The target is a transglutaminase-like domain-containing protein from Candidatus Peregrinibacteria: MSEQPTSSEMPLEFSALVQQFMRLPREKKLVAAYEFVRDIAYGNIGSRSAFDVLDAKKGTCSGKHALLKLLLQELGEEVQSWFAKHNFGKFPIHPWPSELAELQDKDIPDYHDFLKLKVGNEWVTVDAVFDKPLTALGFPALEWDGKTSMQLPIDASEIFPAEGEMEDHKKQLISGLPEEAQKKRKEFLTAMTAWLDANRSSKF

The starting binder is an antibody Fv: VH: QVQLQQPGAEVVKPGASVRLSCKASGYVFKLYYMNWVKQRPGQGLEWIGNINPHLGLGNHNEKFKSKATLTADTSSSTAYMQLSSLTSDDSAVYYCARLDWGRGGLDYWGQGTTLTVSS VL: DVQMTQSPASLSVSVGETVTITCRASENINNYLAWYQQKQGKSPQLLVYAASNLAAGVPSRFSGSGSGTQYSLKINSLQSEDFGSYYCQHVGASTITFGSGTKLEIK

In silico complex, binder last:
């Protein structure tokens, strides 16, 4: 059981966004919330905090999905945190950057965070990880219609729900990997972040 | 680097409408509220309103609710303010300014458009 | 809506003096207060945000303080480039309110 912050504990920006989304019909507000978080720049800021991501306008899958989960919950939706095990060596960027060639096709396990949202009687997959400008760098385009399941942008080998707090569970999952795998995972994240910083334009 | 570009001057006749523009660059336009501020000669700053460019929704100072219409075009990263039924009281400098909620303020400002309403 | 009362309306001071400008809010604004400097013929510039944090590039002779309904901007050892107008501002979730301004003039 997780605690939700009260409205008095929430940053002013978050409250303002919720108020704005609530002015829209349900389907439009879900897509609007999705697109807002999706287009936050993908990248590492050293935090998985939803509010740190909102402030920085930058985050990875964990932080971006923590923010989206809080937004959807404040909009009255039932949302679950989920993991997909995948291989960073098969990361879905095409073409692979030459700067990351030594990591391509290596066995680099990672756990991708995403959400499931209750829509009617079904739980649908929602994934907001990659911002739209990344398509110019070879990342997959992510679009959601507000009602049907998305296909995950990574090639998942295992999919399972988060237990307890997402950040704590992810930490346990990563620490459970072999030590060399943890090292390679960190190497990939560092190299990808550096490549993104060098190649991302300042455009939206 | 963040820039907000506004035309320097507009001259219009009483009773007309005008649309002022503010072209943004150097940041992800739709993720930040854009604000409009009025300053009459020798007077202080008055907040007119803002807009969430992602949603096309905004807030107004009640004083300006019927005077000013705020819109945004995310494809061109441009915010607009239309002022209607112009009178000499509308002669002023109009600024656009970006709201950064994390910094709690209007962190980047345009150079302002000087609007002159003259017969 | 929050009302901001800024004082004084003007000050005549000399270089080297210390200046304090105050803002009073009609209700608790939880440090959501910013200060701006506007030099003659220029756009305003953010000086202080969240009551006490200096914006990037602002000299340390500027400081903001206060809480609740009472806030102050202090300028230590005034420099010639500090003359101009100063505004406080409350940043609310749906509305923004400026103080009436303080004109800082050379004595």
């Amino acid at each position: 059981m997780s605690e939700q912050p009260t409205s008095s504990e929430m940053p002013l920006e978050f409250s303002a966004l919720v108020q704005q989304f609530m002015r829209l019909p349900r389907e439009k507000k879900l897509v609007a919330a999705y697109e807002f978080v999706r287009d936050i720049a993908y990248g590492n800021i050293g935090s998985r905090s939803a509010f740190d991501v909102l402030d920085a306008k930058k985050g990875t899958c964990s932080g971006k999905h923590a923010l989206l989960k809080l937004l959807l919950q404040e909009l009255g939706e039932e949302v679950q945190s989920w993991f997909a095990k995948h291989n960073f060596g098969k990361f879905p960027i095409h073409p692979w950057p030459s700067e990351l060639a030594e990591l391509q096709d290596k066995d680099i396990p990672d756990y991708h965070d995403f959400l499931k949202l209750k829509v009617g009687n079904e739980w649908v997959t929602v994934d907001a990880v990659f911002d739209k400008p990344l398509t110019a760098l070879g990342f997959p385009a992510l679009e959601w219609d507000g009602k049907t399941s998305m296909q995950l942008p990574i090639d998942a080998s295992e999919i399972f729900p988060a237990e307890g707090e997402m950040e704590d569970h992810k930490k346990q999952l990563i620490s459970g990997l072999p030590e060399e795998a943890q090292k390679k995972r960190k190497e990939f994240l560092t190299a990808m972040t550096a490549w993104l910083d060098a190649n991302r334009s300042s455009k939206f | 680097q963040v820039q907000l570009q506004q035309p320097g001057a507009e001259v219009v006749k009483p009773g007309a409408s005008v649309r002022l523009s503010c072209k943004a660059s150097g940041y992800v336009f739709k993720l930040y509220y854009m604000n409009w501020v009025k300053q009459r000669p020798g007077q202080g700053l008055e907040w007119i309103g803002n807009i969430n460019p992602h949603l096309g929704l905004g807030n107004h100072n009640e004083k300006f609710k019927s005077k000013a219409t705020l819109t945004a075009d995310t494809s061109s990263s441009t915010a607009y303010m239309q002022l209607s039924s112009l009178t000499s009281d509308d002669s002023a400098v109009y600024y656009c300014a970006r709201l950064d909620w994390g910094r709690g303020g209007l962190d980047y400002w345009g150079q302002g458009t000087t609007l002159t309403v003259s017969s | 809506d929050v009302q901001m009362t800024q004082s004084p309306a003007s000050l005549s001071v000399s270089v080297g003096e210390t200046v304090t400008i105050t803002c009073r809010a009609s209700e608790n604004i939880n440090n959501y207060l910013a200060w701006y400097q506007q030099k003659q013929g220029k756009s305003p510039q953010l000086l202080v945000y969240a009551a006490s944090n200096l914006a990037a590039g602002v000299p340390s002779r500027f400081s903001g303080s206060g809480s609740g309904t009472q806030y102050s901007l202090k300028i230590n050892s005034l420099q010639s480039e500090d003359f101009g107008s100063y505004y406080c501002q409350h940043v609310g979730a749906s509305t923004i309110t400026f103080g009436s301004g303080t004109k800082l003039e050379i004595k």

Binder residues are marked HC (heavy chain) or LC (light chain), and numbering is sequential along each chain. All structures and effects described here come from computation, not from experiment.

The site is largely helical. HC CDR1 lies against target F36, D39, I40 and K57 and reaches Q20, while HC CDR2 covers target Q20, F21, R23, L24, A32, E35 and F36. HC W101 in CDR3 rests on target L12, E13 and A16, and LC Y32 and LC A93 join it at target L12. Each step is compared with the current lead, initially the starting Fv.

Step 1 is HC L31V/Y33K. HC L31 sits against target F36, I40 and K57, and HC Y33 against target Q20. The pair is predicted to destabilize the complex severely, and no reliable binding geometry emerges. Valine may be too short for the hydrophobic patch, and lysine replaces a flat ring with a flexible, charged chain.

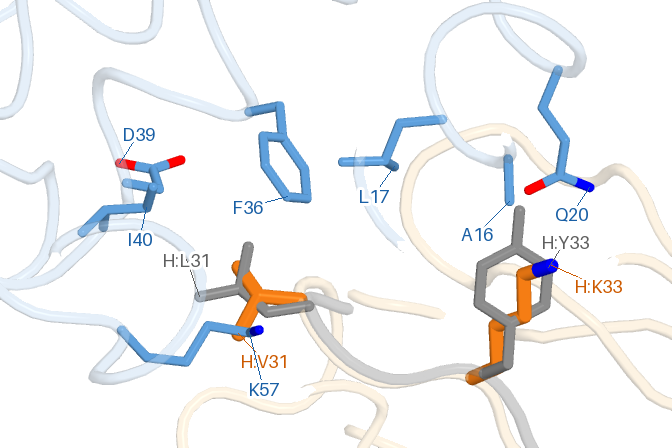
HC L31V/Y33K near target Q20, F36, I40 and K57, with old side chains gray, new ones orange and target residues blue. These views use one predicted model apiece and draw its polar contacts as dashes; only those that persist from model to model count as bonds in the text.

In step 2, HC F29Y/N59Y, the phenylalanine has no persistent target contact and the asparagine only grazes target Q20 and R23. Strong destabilization is predicted, and the Fv cannot be placed with confidence. Lost contacts hardly explain this, though the larger side chains might distort their loops.

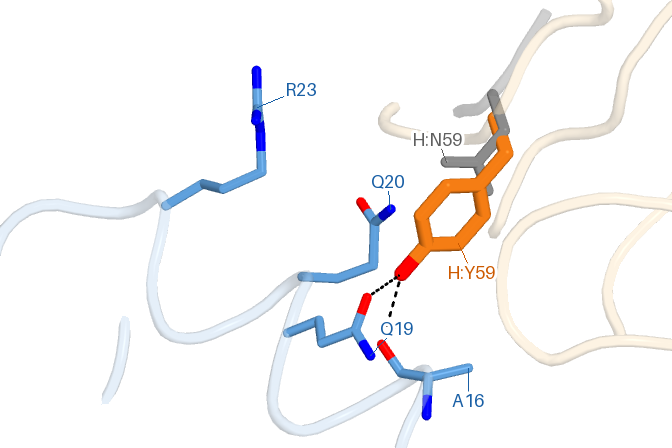
HC N59Y beside target A16, Q19, Q20 and R23.

Step 3 makes HC K30Y/L57M. HC K30 forms a salt bridge with target D39, close to the like charge of R38, and HC L57 leans on target R23 and L24. The complex is predicted to be far less stable, with no dependable pose. Tyrosine cannot keep the salt bridge, and flexible methionine may fit less snugly than leucine.

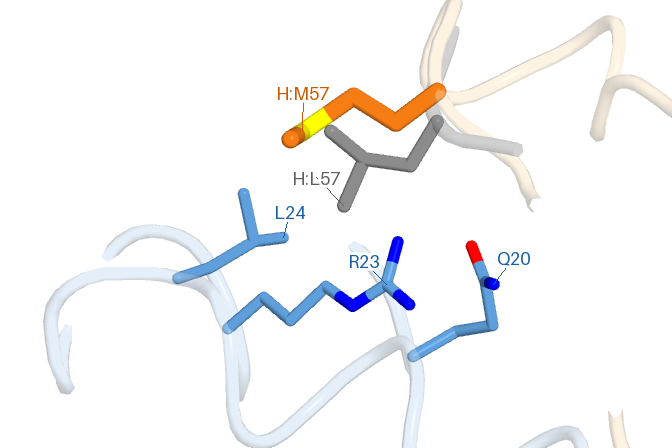
HC L57M, laid onto the earlier design's pose, with target Q20, R23 and L24.

Step 4, HC F29W/L57T, enlarges the noncontacting phenylalanine and shortens the leucine that meets target R23 and L24. These substitutions are predicted to destabilize the complex greatly. The new contacts are uncertain, but threonine offers less nonpolar surface and tryptophan could crowd HC CDR1.

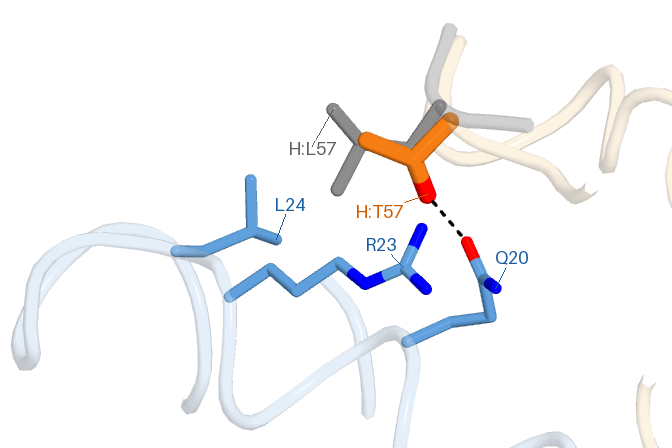
HC L57T beside target Q20, R23 and L24.

HC Y33H/L57E, step 5, changes the ring on target Q20 and the leucine on target R23 and L24. The prediction is a large loss of stability, without a trustworthy pose. Glutamate could in principle pair with the arginine, but it probably suits the neighboring target leucine poorly.

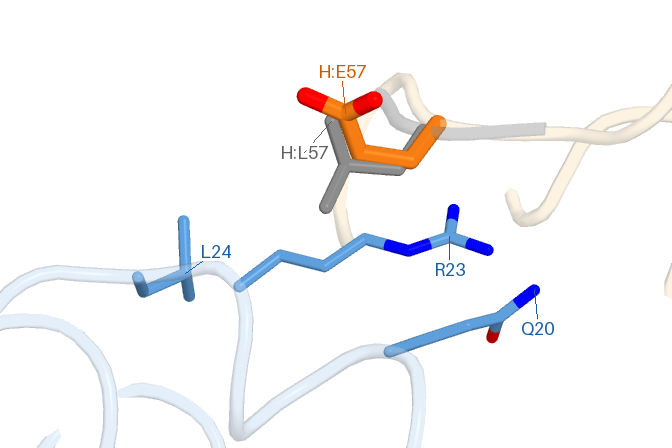
HC L57E beside target Q20, R23 and L24.

Step 6 is HC G26Y/Y32R/L57R. The glycine makes no lasting contact, the tyrosine lies along target K57, and the leucine covers target R23 and L24. Together they are predicted to destabilize the complex sharply, leaving its geometry unresolved. Each new arginine would sit near a positive target residue, so repulsion is plausible.

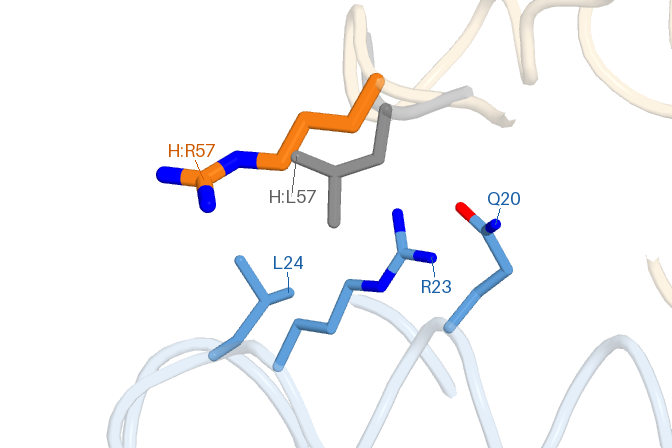
HC L57R, superimposed on the earlier design's pose, with target Q20, R23 and L24.

Step 7 combines HC V28T with LC A93P. The valine brushes target F204, and the alanine rests on target L12. This pair is predicted to stabilize the complex, and both substitutions enter the current lead. HC T28 lightly touches target D39 and F204, while LC P93 keeps the contact with target L12. Proline may stiffen LC CDR3 while presenting a nonpolar ring, although either substitution could be responsible.

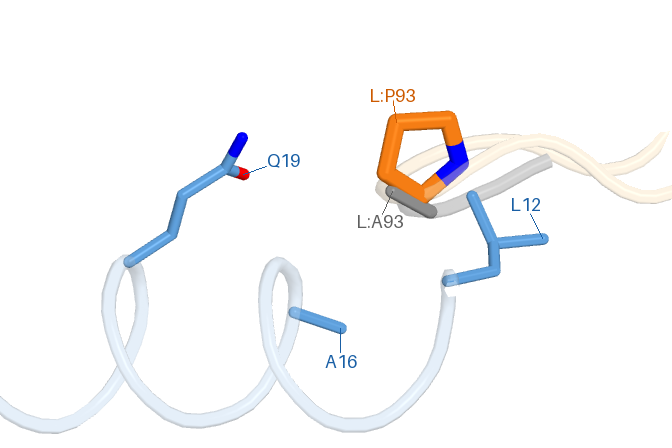
LC A93P with target L12, A16 and Q19.

In step 8, HC Y32F/N52D, the tyrosine contacts target K57 and the asparagine skims target L17 and Q20. Destabilization is predicted, so the current lead stays. HC F32 still meets target K57, and HC D52 grazes only target Q20. Elsewhere, HC Y33 gains a hydrogen bond to target Q20 and HC L55 reaches target L24. The contacts do not explain the loss, though an unpaired charge at the interface may be costly.

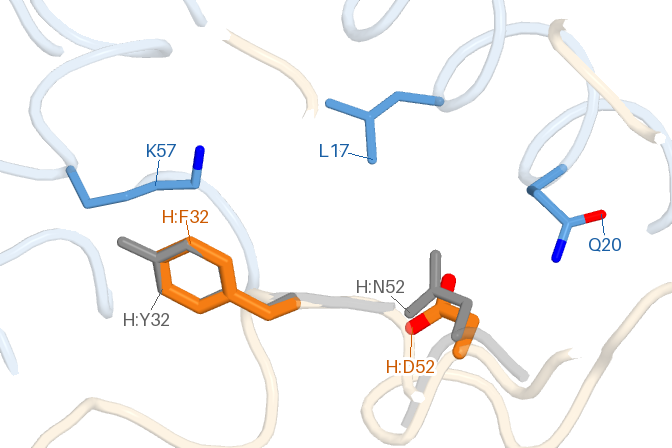
HC Y32F/N52D with target L17, Q20 and K57.

Step 9 is HC K30H/W101Q. The lysine pairs with target D39 and now also meets F204, while the tryptophan covers target L12, E13 and A16. The change is predicted to destabilize the complex heavily, and no clear pose results. Mostly neutral histidine is a poor salt-bridge partner, and glutamine probably cannot replace a broad aromatic face.

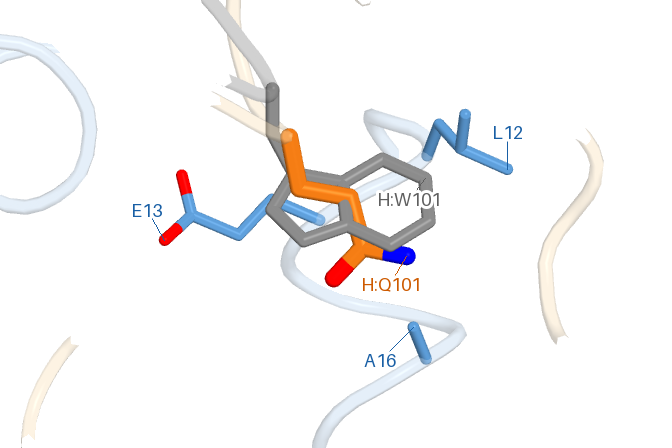
HC W101Q with target L12, E13 and A16.

Step 10 joins HC L31E/L55Q to LC G92S. HC L31 contacts target F36, I40 and K57, HC L55 contacts target Q20 and F21, and LC G92 just reaches target L12. Predicted stability falls steeply, and the binding geometry is undefined. The likely cost is putting polar groups against the target's phenylalanines.

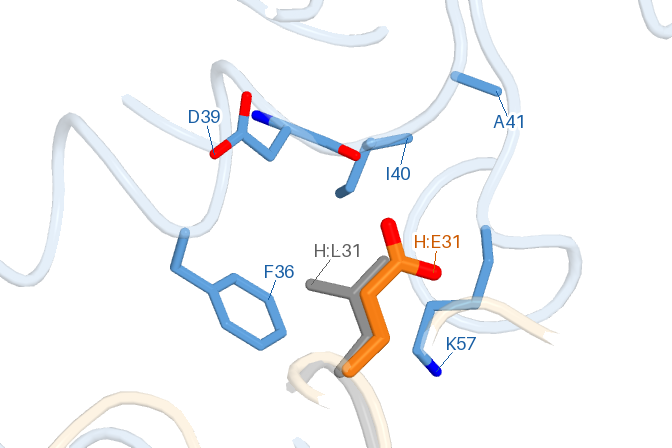
HC L31E, laid onto the earlier design's pose, with target F36, D39, I40 and K57.

Step 11 joins HC G58A to LC N30K/G92S. The HC G58 backbone hydrogen-bonds to target R23, LC N30 has no regular partner, and LC G92 brushes target L12. The set is predicted to stabilize the complex and is carried forward. Contacts at these positions are unchanged, but HC Y33 and HC N52 now hydrogen-bond to target Q20, with the asparagine also packing against it. Replacing flexible glycines may settle the loops, though no substitution is isolated.

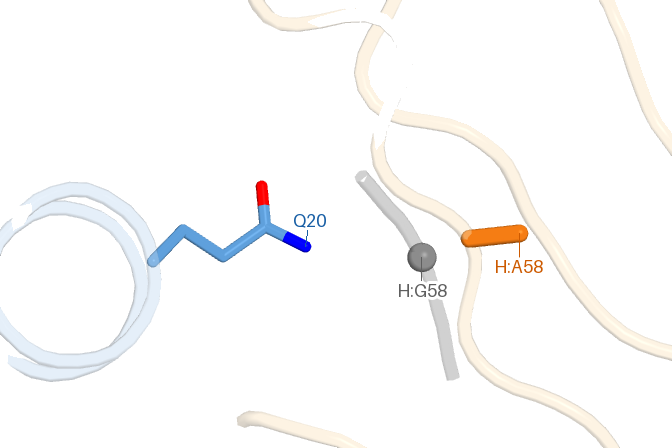
HC G58A near target Q20.

In step 12, HC L55F with LC A51G, the leucine lies on target Q20 and F21 and the alanine has no consistent target contact. A far less stable complex is predicted. HC F55 touches target F21, A32 and F36, HC L57 gains a backbone hydrogen bond with target Q20, and LC P93 reaches target S15. However, HC H54 loses its hydrogen bond to the target A32 backbone, and HC N52 and L57 stop packing against target Q20 and R23, respectively. The bulkier ring seems to displace its neighbors.

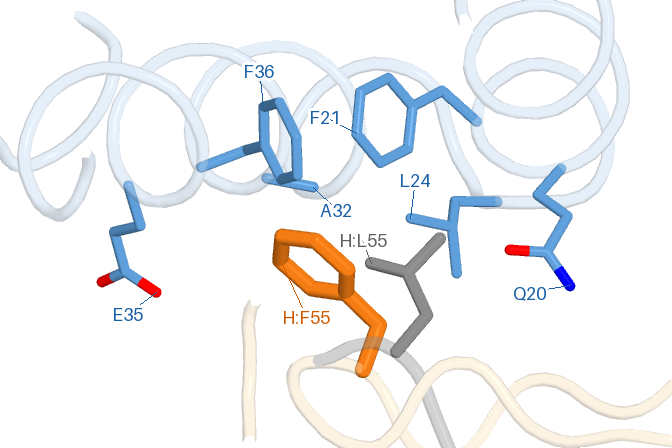
HC L55F among target Q20, F21, L24, A32 and F36.

Step 13 is HC Y33F/W101F. The tyrosine rests on and hydrogen-bonds to target Q20, and the tryptophan spans target L12, E13 and A16. Stabilization of the complex is predicted, and both substitutions join the current lead. Each phenylalanine keeps its predecessor's packing partners, although the hydrogen bond is gone. Plain rings may cover these surfaces with fewer polar atoms to strip of water.

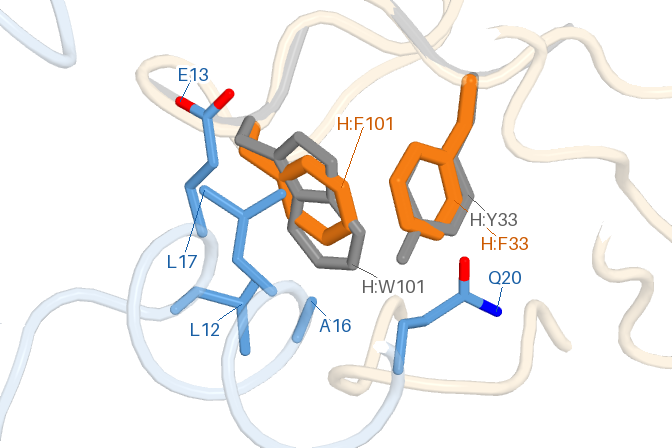
HC Y33F/W101F with target L12, E13, A16, L17 and Q20.

Step 14, HC L55E/L57H, replaces leucines that now share target Q20 and L24 and also touch F21 and R23, respectively. It is predicted to destabilize the complex greatly. The Fv adopts a different pose, where HC E55 forms a salt bridge with target K116 and hydrogen bonds with T125 and S149, and HC H57 bonds to target E122. These polar contacts probably reflect loss of the original hydrophobic fit.

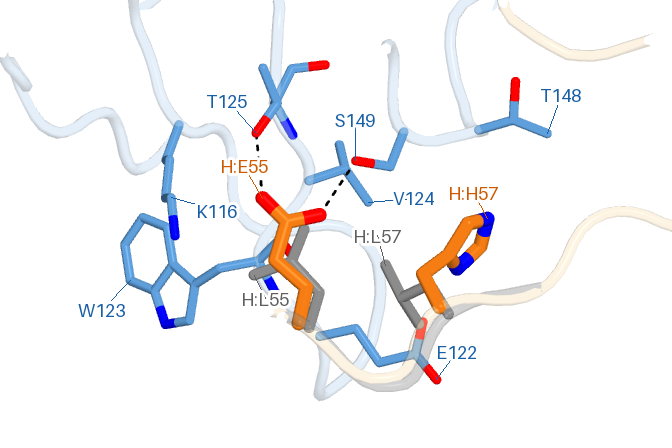
HC L55E/L57H, with the old binder laid onto the new pose, near target K116, E122, T125 and S149.

In step 15, HC L55N/F101V, the leucine contacts target Q20, F21 and L24, and the phenylalanine target L12, E13 and A16. Substantial destabilization is predicted. HC N55 and the HC L57 backbone hydrogen-bond to target Q20, but HC H54 loses its bond to target A32 and HC V101 no longer reaches target A16. The new hydrogen bonds apparently do not repay these losses.

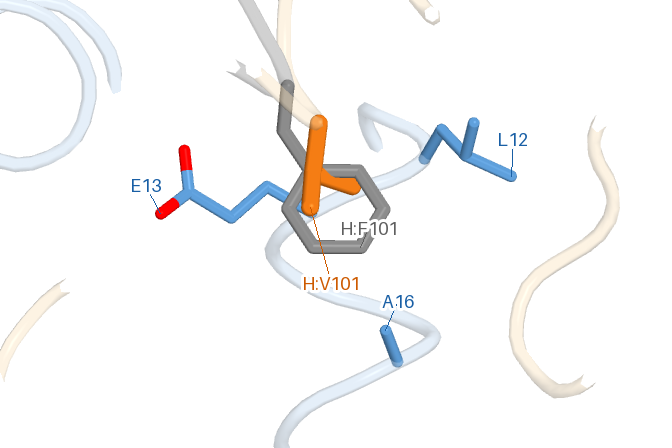
HC F101V with target L12, E13 and A16.

Step 16 pairs HC L57T with LC K30Y. The leucine lies across target Q20, R23 and L24, while the lysine has no stable partner. The complex is predicted to be much less stable. HC T57 trades that packing for a hydrogen bond to target Q20, and LC Y30 merely grazes target P5. As in step 4, threonine may be too small and polar here.

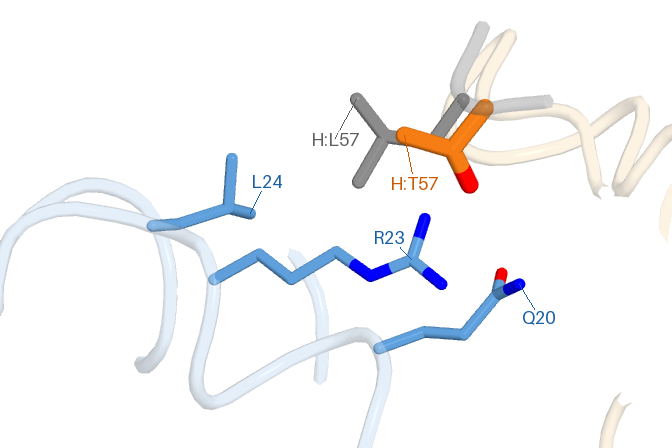
HC L57T with target Q20, R23 and L24.

Step 17 combines HC L55N with LC S92Y/S94G. The leucine meets target Q20, F21 and L24, and the serines lightly touch target L12 and Q19, respectively. These substitutions are predicted to destabilize the complex strongly. LC Y92 still only skims target L12, LC G94 loses contact, and HC F33 reaches target A16. As in step 15, HC N55 and the HC L57 backbone bond to target Q20 while HC H54 loses its bond to target A32, suggesting that the shared asparagine contributes.

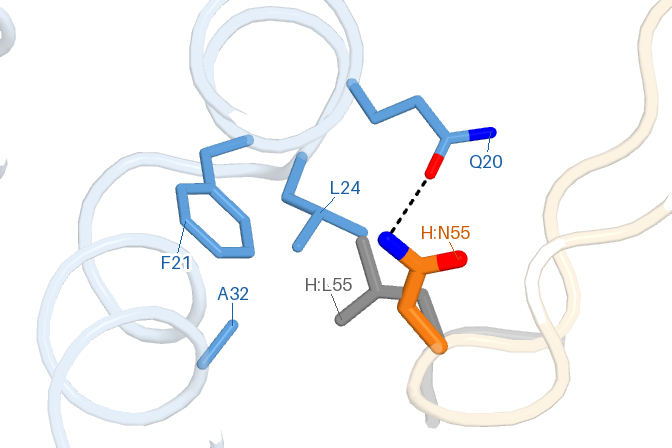
HC L55N among target Q20, F21, L24 and A32.

The best design is the lead from step 13, carrying HC V28T/Y33F/G58A/W101F and LC N30K/G92S/A93P. Its interface is modelled with confidence, and its complex is predicted to be far more stable than the starting one.

Its sequence is: VH: QVQLQQPGAEVVKPGASVRLSCKASGYTFKLYFMNWVKQRPGQGLEWIGNINPHLGLANHNEKFKSKATLTADTSSSTAYMQLSSLTSDDSAVYYCARLDFGRGGLDYWGQGTTLTVSS VL: DVQMTQSPASLSVSVGETVTITCRASENIKNYLAWYQQKQGKSPQLLVYAASNLAAGVPSRFSGSGSGTQYSLKINSLQSEDFGSYYCQHVSPSTITFGSGTKLEIK

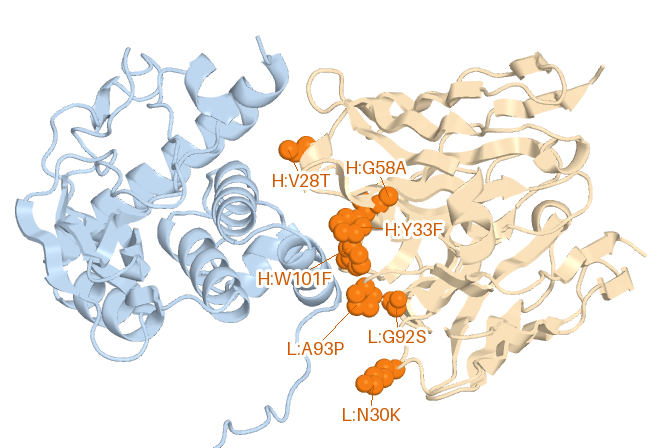
The whole final complex, with the target pale blue, the binder pale orange and side chains that differ from the start as orange spheres.

Against this target, the predictions favor nonpolar side chains of the proper size: HC L31 against target F36 and I40, and HC L55 and L57 across target Q20, F21, R23 and L24. They favor aromatic rings at HC 33 and 101, where phenylalanine suffices, and LC Y32, V91 and P93 around target L12. Polar contacts frame this core, linking HC K30 to target D39, HC N52 to target Q20, HC H54 to the target A32 backbone, and HC N59 and the HC A58 backbone to target R23.

The predictions disfavor polar or charged replacements for the leucines, extra bulk at HC 29 or 55, and loss of the aromatic rings or the salt bridge. Because substitutions always come in groups, these preferences are inferences, but the predicted gains all preserve the existing packing, and no variant that trades it for hydrogen bonds comes out ahead.